The target is the molybdopterin synthase sulfur carrier subunit from Prochlorococcus marinus.

Target sequence: MKNNTSQIKVLLFAELSEKYGWDEKYLSLDLIEDKKAKSILKHININVAHQSIIVAINKEISSLEATVKDNDEVAFMPIFTGG

Starting nanobody, numbered sequentially along the chain: QVQLVESGGGLVQAGGSLRLSCAASGRTSDIYNMGWYRQAPGKQRELVAAIILREFTKYGDFVKGRFTISRGNAKNTVYLQMNSLSVEDTAVYYCAAVSRGDFLGNVDDPSNWDYWGQGTQVTVSS

Here is the predicted structure of the unmutated complex.
Amino acid sequence: MKNNTSQIKVLLFAELSEKYGWDEKYLSLDLIEDKKAKSILKHININVAHQSIIVAINKEISSLEATVKDNDEVAFMPIFTGG
Amino acid sequence: QVQLVESGGGLVQAGGSLRLSCAASGRTSDIYNMGWYRQAPGKQRELVAAIILREFTKYGDFVKGRFTISRGNAKNTVYLQMNSLSVEDTAVYYCAAVSRGDFLGNVDDPSNWDYWGQGTQVTVSS
Repeated sequence: MKNNTSQIKVLLFAELSEKYGWDEKYLSLDLIEDKKAKSILKHININVAHQSIIVAINKEISSLEATVKDNDEVAFMPIFTGG
Repeated sequence: QVQLVESGGGLVQAGGSLRLSCAASGRTSDIYNMGWYRQAPGKQRELVAAIILREFTKYGDFVKGRFTISRGNAKNTVYLQMNSLSVEDTAVYYCAAVSRGDFLGNVDDPSNWDYWGQGTQVTVSS
């Protein structure tokens, strides 16, 4: 029987994936109280300054204040500074 | 050096569609970030759409689902499919690019883009 629980796919890119040791996880969306992208970071214990990170929801760059929905793909990646 | 050449602009009736193309040539191996800006007379350039790291998209707020950016990797080309056009979409549309390692999260700032095309005119008649 397939899982009927609300869930999201979380992806980490570049040095985030290297530092935390994974590149893809599925999470229950029910564990994210306000369903915001920034709260996903807190739940998965990713400790980086928000100005150092970009989020994309379903491949569209979004705000960390954006609300995620069931079956969303949420990718986190570091900002590259230098110009 | 990188050169960007836009095409596909023209005159279209309100409610119509256009597809813009931008081809990049020259030293393009590091060009993973491309996008479209527009500038109407008397206004500042504003972001229309961008593809970042060849995969992630951002759209200007005014797009509201009407435009779609896509990338043809084999030819270093980006496309802007523009549907449901209105007279407010009349502007010169510019292709822009920046290398892989230089891109910041603020795609809305034109100063973060190193290369620009000459622009293609889009005119929407009522």

Every structure and every effect on binding described here is computed rather than measured.

The first trial makes the substitution E55Y in the nanobody's CDR2 loop, where E55 rests against the target's K59 and forms a salt bridge with it. The modeled complex suggests that E55Y loosens binding relative to the starting design, which remains the template, the best design so far. The tyrosine cannot be placed reliably. Losing the charge pair is one possible cause, but so is difficulty fitting a bulky ring.

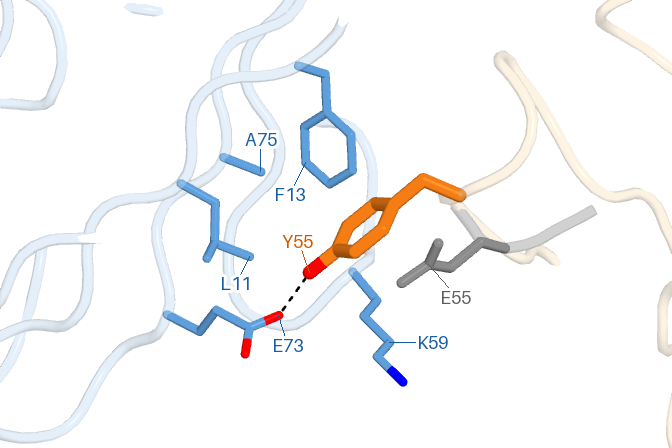
E55Y, with the old side chain in gray, the new one in orange, and target residues L11, F13, K59, E73 and A75 in blue. Here and below, any dashes link polar atoms that lie close in one sampled model; a bond that most other predictions lack is treated as absent in the text.

Trial 2 moves to CDR3 with R100E, reversing the charge of a residue that has no lasting contact with the target. The predicted interaction keeps the strength of the template's, and the substitution is set aside. Glutamate finds no steady partner either, which probably explains why the reversal matters so little here.

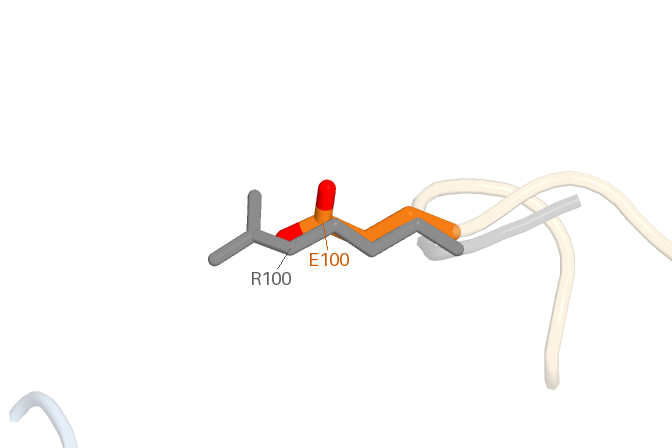
R100E, with no target residue close enough to be drawn.

Trial 3 tests L104I, at a CDR3 leucine that just grazes the target's I79 and F80. With the template as the baseline, L104I leaves predicted affinity about where it was, so leucine stays. The isoleucine's position is uncertain, though exchanging similar hydrophobic side chains at such a light contact would plausibly change little.

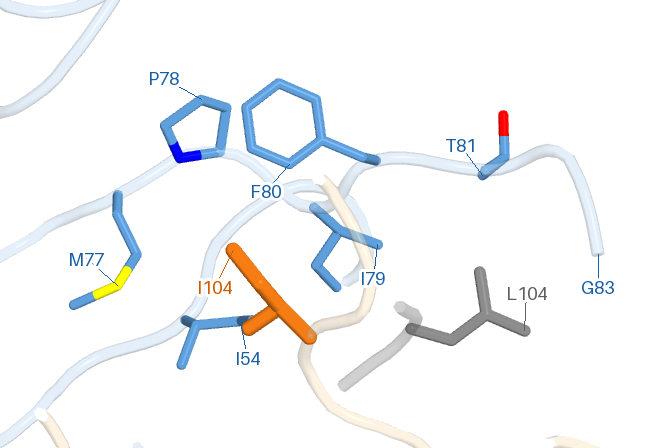
L104I laid onto the template's pose, near target residues including I54, M77, I79 and F80.

Trial 4 combines F56R and G101W. The binder's F56 nestles among the target's F13, A56, K59, I61, A75 and M77, while G101 only brushes the target's F80. Set against the template, this variant has inferior predicted binding and is dropped. Neither new residue has a dependable placement. Putting charged arginine into a mostly hydrophobic patch is a likely cost, although the large tryptophan could also contribute.

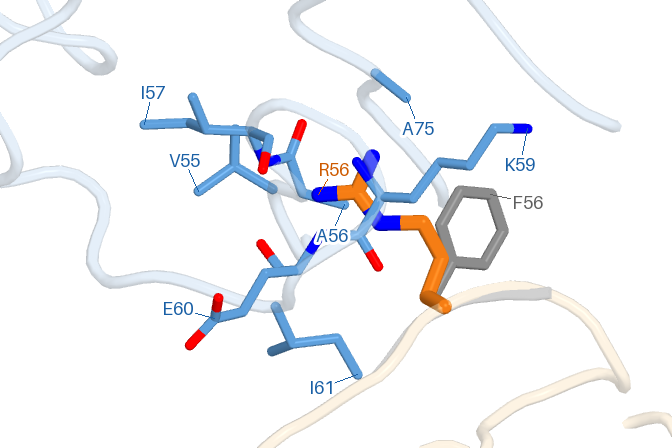
F56R laid onto the template's pose, near target residues including A56, K59, I61 and A75.

Trial 5 pairs E55R with F103I, replacing the salt bridge partner of the target's K59 and a ring that lightly touches the target's F80. The modeling suggests that the pair does not appreciably change binding, and the template stands. The new contacts are unresolved. Still, arginine cannot form a salt bridge with lysine, so either that bridge is dispensable or something compensates for it.

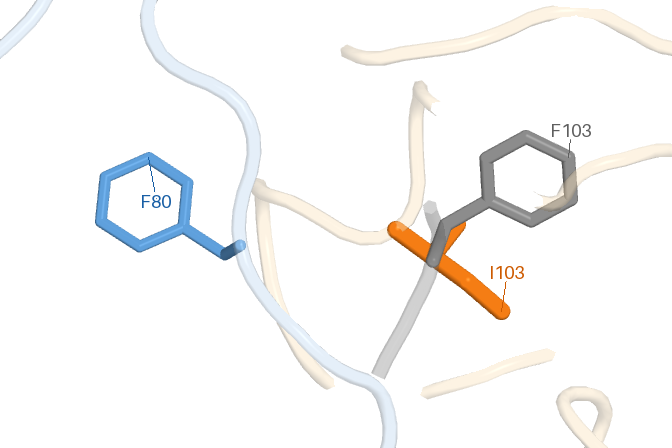
F103I beside the target's F80.

Trial 6 introduces L104R and N112Q in CDR3. L104 skims the target's I79 and F80, and N112 has no consistent contact. The variant's computed interaction is about as strong as the template's, and neither substitution is kept. R104 skims the same residues, while Q112 stays unengaged. Position 104 seems exposed enough in this pose to tolerate a charge.

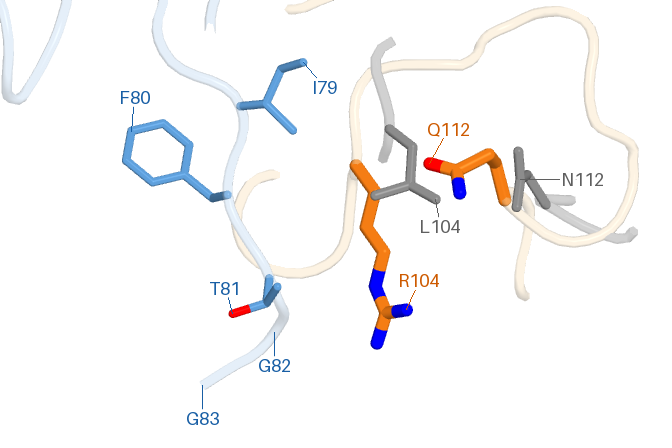
L104R and N112Q, with the target's I79, F80, T81, G82 and G83.

Trial 7 makes F56I alone, replacing the ring that sits against the target's F13, A56, K59, I61, A75 and M77. Relative to the template, F56I lowers predicted affinity, so phenylalanine stays. No clear pose emerges for the isoleucine. Hydrophobicity alone appears insufficient here: a smaller, branched side chain probably cannot cover the patch as a broad aromatic ring does.

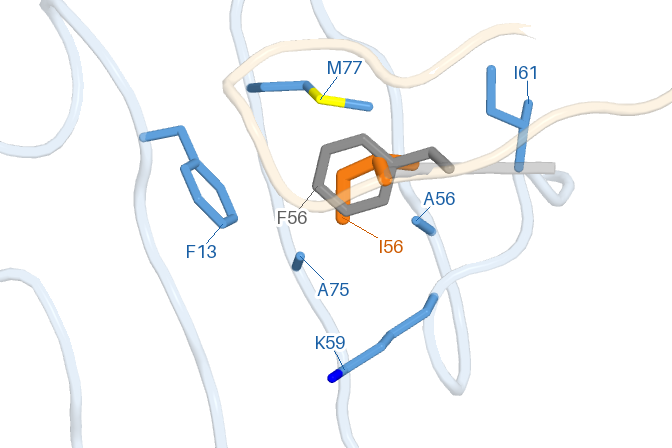
F56I among target residues F13, A56, K59, I61, A75 and M77.

Trial 8 tries G105F with P110A. G105 makes glancing contact with the target's I54 and I79, while P110 has no regular partner on the target. When the variant is set against the template, their predicted binding is about the same, and the template is retained. Glycine and proline both influence loop shape, but with neither replacement placed reliably, the contacts cannot explain this tolerance.

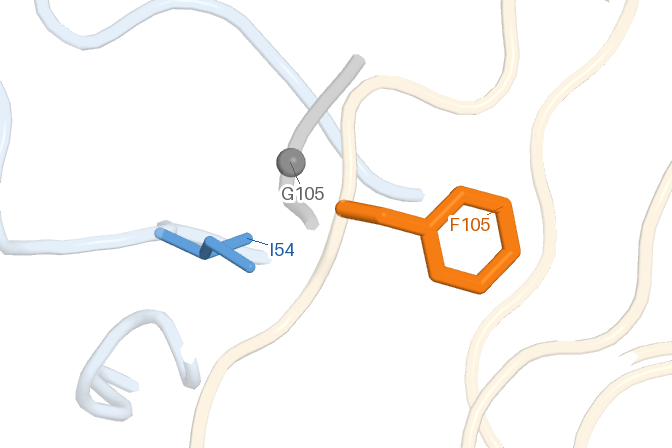
G105F laid onto the template's pose, beside the target's I54.

Trial 9 takes E55R by itself, putting a positive charge where glutamate pairs with the target's K59. The modeling suggests that binding is essentially unchanged from the template, which keeps E55. Where the arginine sits is unclear, but the result implies that the salt bridge adds little. Its loss alone is therefore a poor explanation for the E55Y result in trial 1.

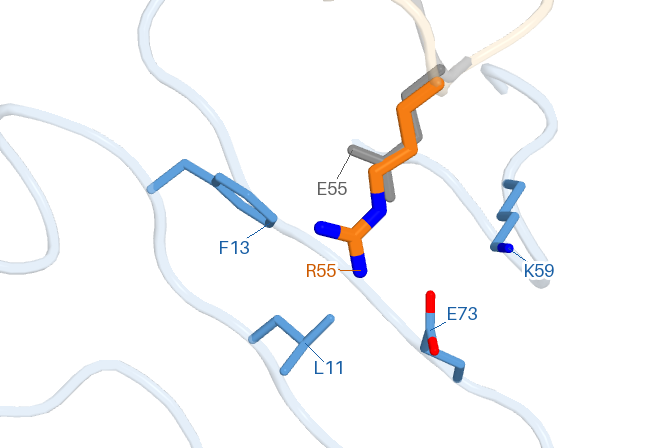
E55R near target residues L11, F13, K59 and E73.

Trial 10 tests G101R, at the glycine that brushes the target's F80. The variant's modeled interaction roughly matches the template's in strength, and it is not carried forward. R101 makes no stable contact, while its neighbor D102 now settles against the target's F80. The loop may simply trade one modest contact for another.

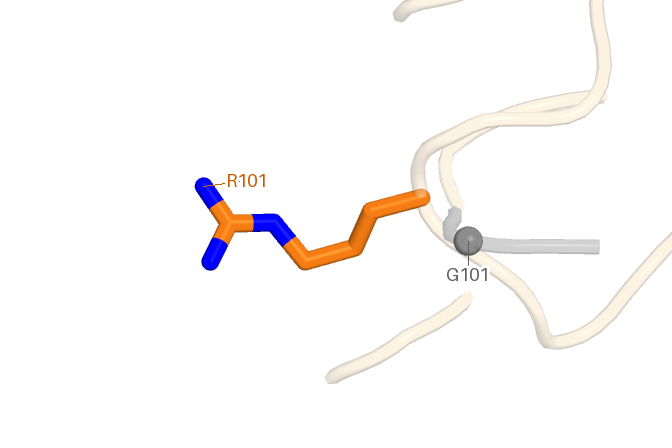
G101R, with the old binder laid onto the new pose and no target residue close enough to be drawn.

Trial 11 combines F56I with L104Y, altering both the ring on the target's patch around F13, I61 and M77 and the leucine at the edge of its I79 and F80. With the template as the baseline, the pair lowers predicted affinity and is discarded. Neither side chain can be located with confidence. Since F56I is unfavorable alone, it is the likely cause, and tyrosine at 104 does not rescue it.

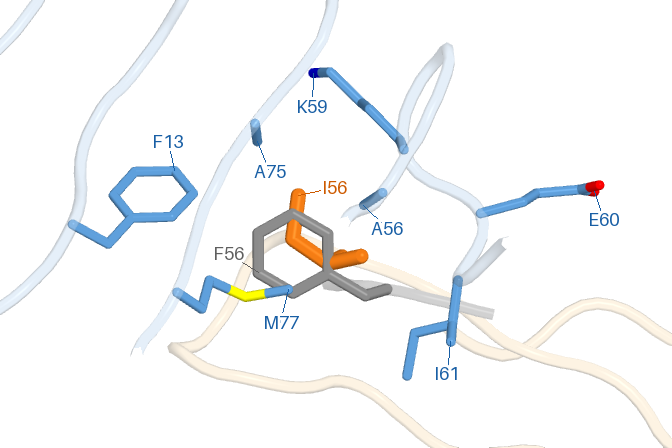
F56I with target residues including F13, A56, I61, A75 and M77.

Trial 12 brings E55Y and R100E together, replacing the glutamate that pairs with the target's K59 and the arginine with no lasting contact. Set against the template, the variant shows superior predicted binding and becomes the new template.

The pose shifts. Y55 now lies against the target's L11, F13, K59, E73 and A75, and forms a hydrogen bond to E73. Tyrosine seems well suited to this mixed surface, offering a ring to the hydrophobic residues and a hydroxyl to the carboxylate. The binder's Y59, D102 and L104 gain packing against the target's E60, F80 and I54, respectively, while its I52 loses the target's I61 and its F56 loses the target's K59.

Alone, E55Y is unfavorable and R100E is neutral, so the gain belongs to the combination. E100 still has no steady contact with the target. It might influence loop shape or overall charge, but the contacts do not reveal its role.

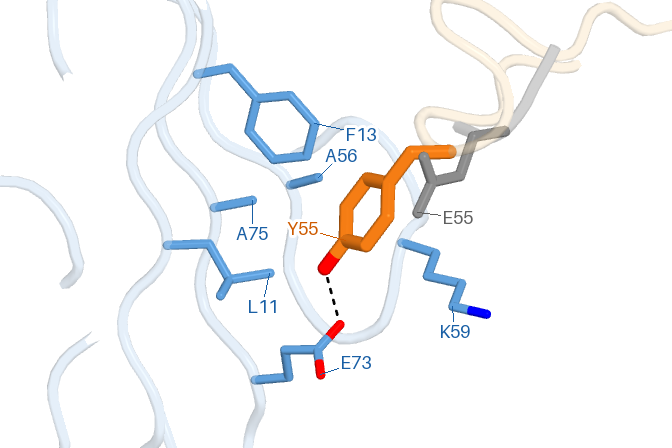
E55Y among target residues L11, F13, A56, K59, E73 and A75.

Trial 13 adds L53M and D102G. In the current template, L53 leans on the target's M77, and D102 on its F80 and T81. The predicted interaction gains strength over the template, and both substitutions are carried forward. M53 keeps the M77 contact, G102 only grazes F80, and the binder's L104 loses its packing with the target's I54. These contacts do not explain the gain. Flexible methionine may fit better, or glycine may relax the loop and remove a charge from beside a hydrophobic ring, but neither is tested alone.

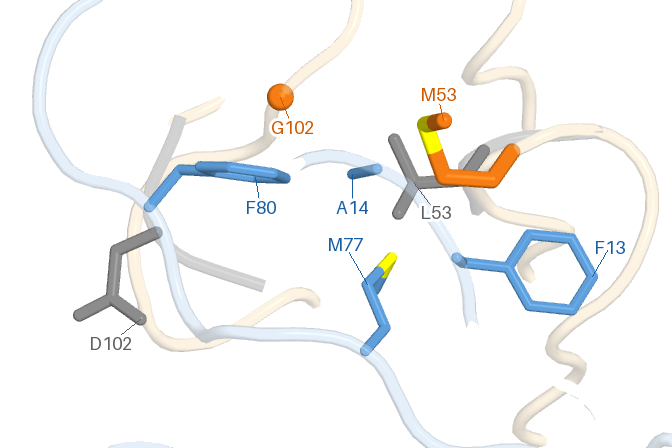
D102G and L53M, with the old binder laid onto the new pose, near target residues F13, A14, M77 and F80.

Trial 14 makes N106D and V107L, at neighboring CDR3 positions that do not consistently reach the target. Compared with the template, the pair raises predicted affinity, and both substitutions are adopted. D106 remains without a partner, while the longer L107 just reaches the target's I61. That small hydrophobic contact may help, though its effect cannot be separated from that of the added charge.

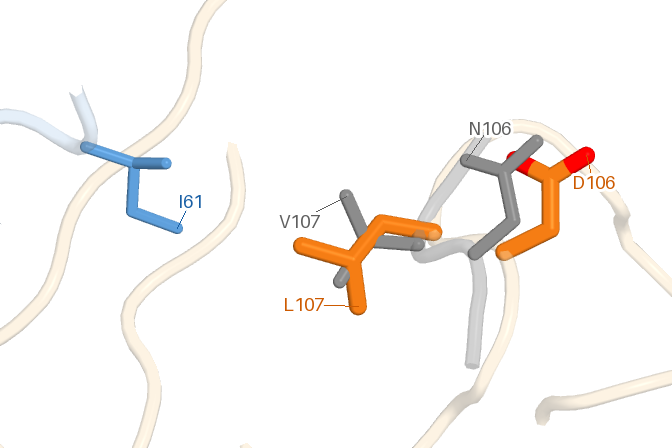
V107L and N106D, with the target's I61.

Trial 15 tests V98I, slightly enlarging a CDR3 residue with no steady target contact. Set against the template, the variant is predicted to bind better and takes its place. I98 does not engage the target either, but other binder residues do more. M53 adds packing with the target's T81, G101 forms a backbone hydrogen bond with that same residue, and L104 settles against the target's M77. The extra bulk plausibly supports the loops in a shape that fits the target more closely.

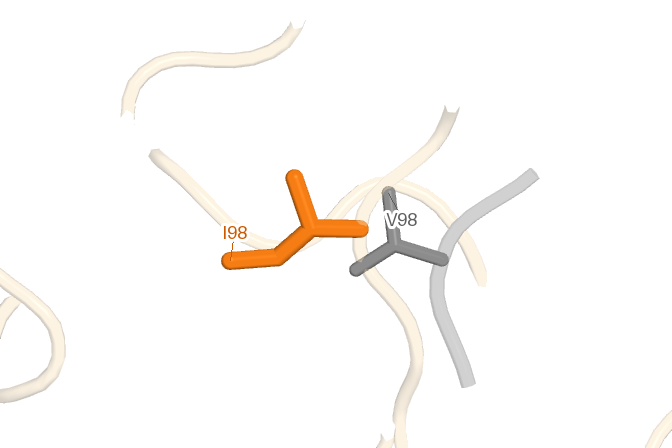
V98I, with no target residue near enough to be shown.

Trial 16 combines F56D and L104V. By now, F56 contacts the target's F13, I54, A56, I61, A75, F76 and M77. L104 rests against the target's M77 and I79 and shares a backbone hydrogen bond with I79. The modeling suggests that the pair loosens binding greatly versus the template, and it is rejected. Neither replacement has a trustworthy pose. Burying a short, charged aspartate in place of the ring is probably costly, in keeping with the other variants at 56, although the shorter valine may also give up useful packing.

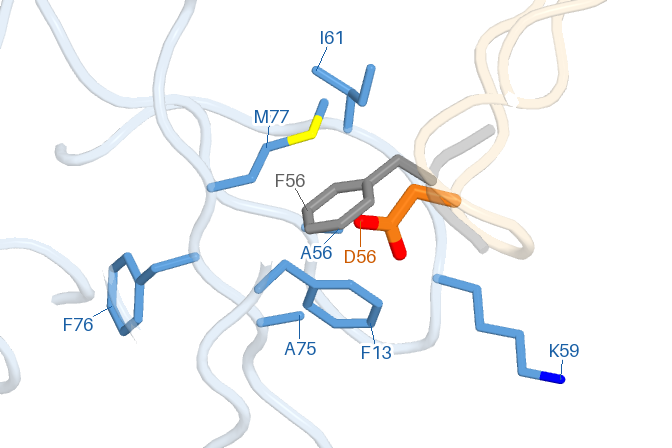
F56D laid onto the template's pose, near target residues including F13, A56, I61, F76 and M77.

The best design overall is the template from trial 15, which carries L53M, E55Y, V98I, R100E, D102G, N106D and V107L. It is predicted to bind far better than the starting nanobody, and its interface is modeled with confidence.

Final sequence: QVQLVESGGGLVQAGGSLRLSCAASGRTSDIYNMGWYRQAPGKQRELVAAIIMRYFTKYGDFVKGRFTISRGNAKNTVYLQMNSLSVEDTAVYYCAAISEGGFLGDLDDPSNWDYWGQGTQVTVSS

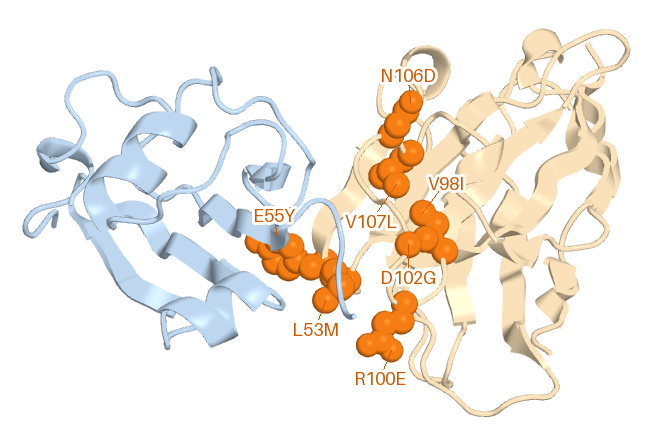
The whole final complex, with the target in pale blue, the binder in pale orange and the side chains that differ from the start as orange spheres.

Against this target, the predictions favor a binder whose CDR2 covers the hydrophobic face of the target's strands. The clearest preference is for phenylalanine at binder position 56, over the target's F13, A56, I61, A75 and M77. Beside it, tyrosine at 55 extends that coverage and hydrogen bonds to the target's E73, but it is favored only when accompanied by R100E. The binder's hydrophobic I52 and M53 gather around the target's M77, and its T57 makes backbone hydrogen bonds with the target's K59 and I61, though positions 52 and 57 are never varied.

In CDR3, the predictions favor a loop that follows the target's I79 to T81, with hydrophobic side chains at binder positions 103 and 104 and backbone hydrogen bonds from 101 and 104. Residues with little or no contact matter too: isoleucine is favored at 98, as are G102 together with M53, and D106 together with L107. The main thing to avoid is replacing the ring at 56 with a smaller or charged side chain. The starting salt bridge to the target's K59 appears expendable, and a substitution that looks unhelpful alone may still be favored in combination.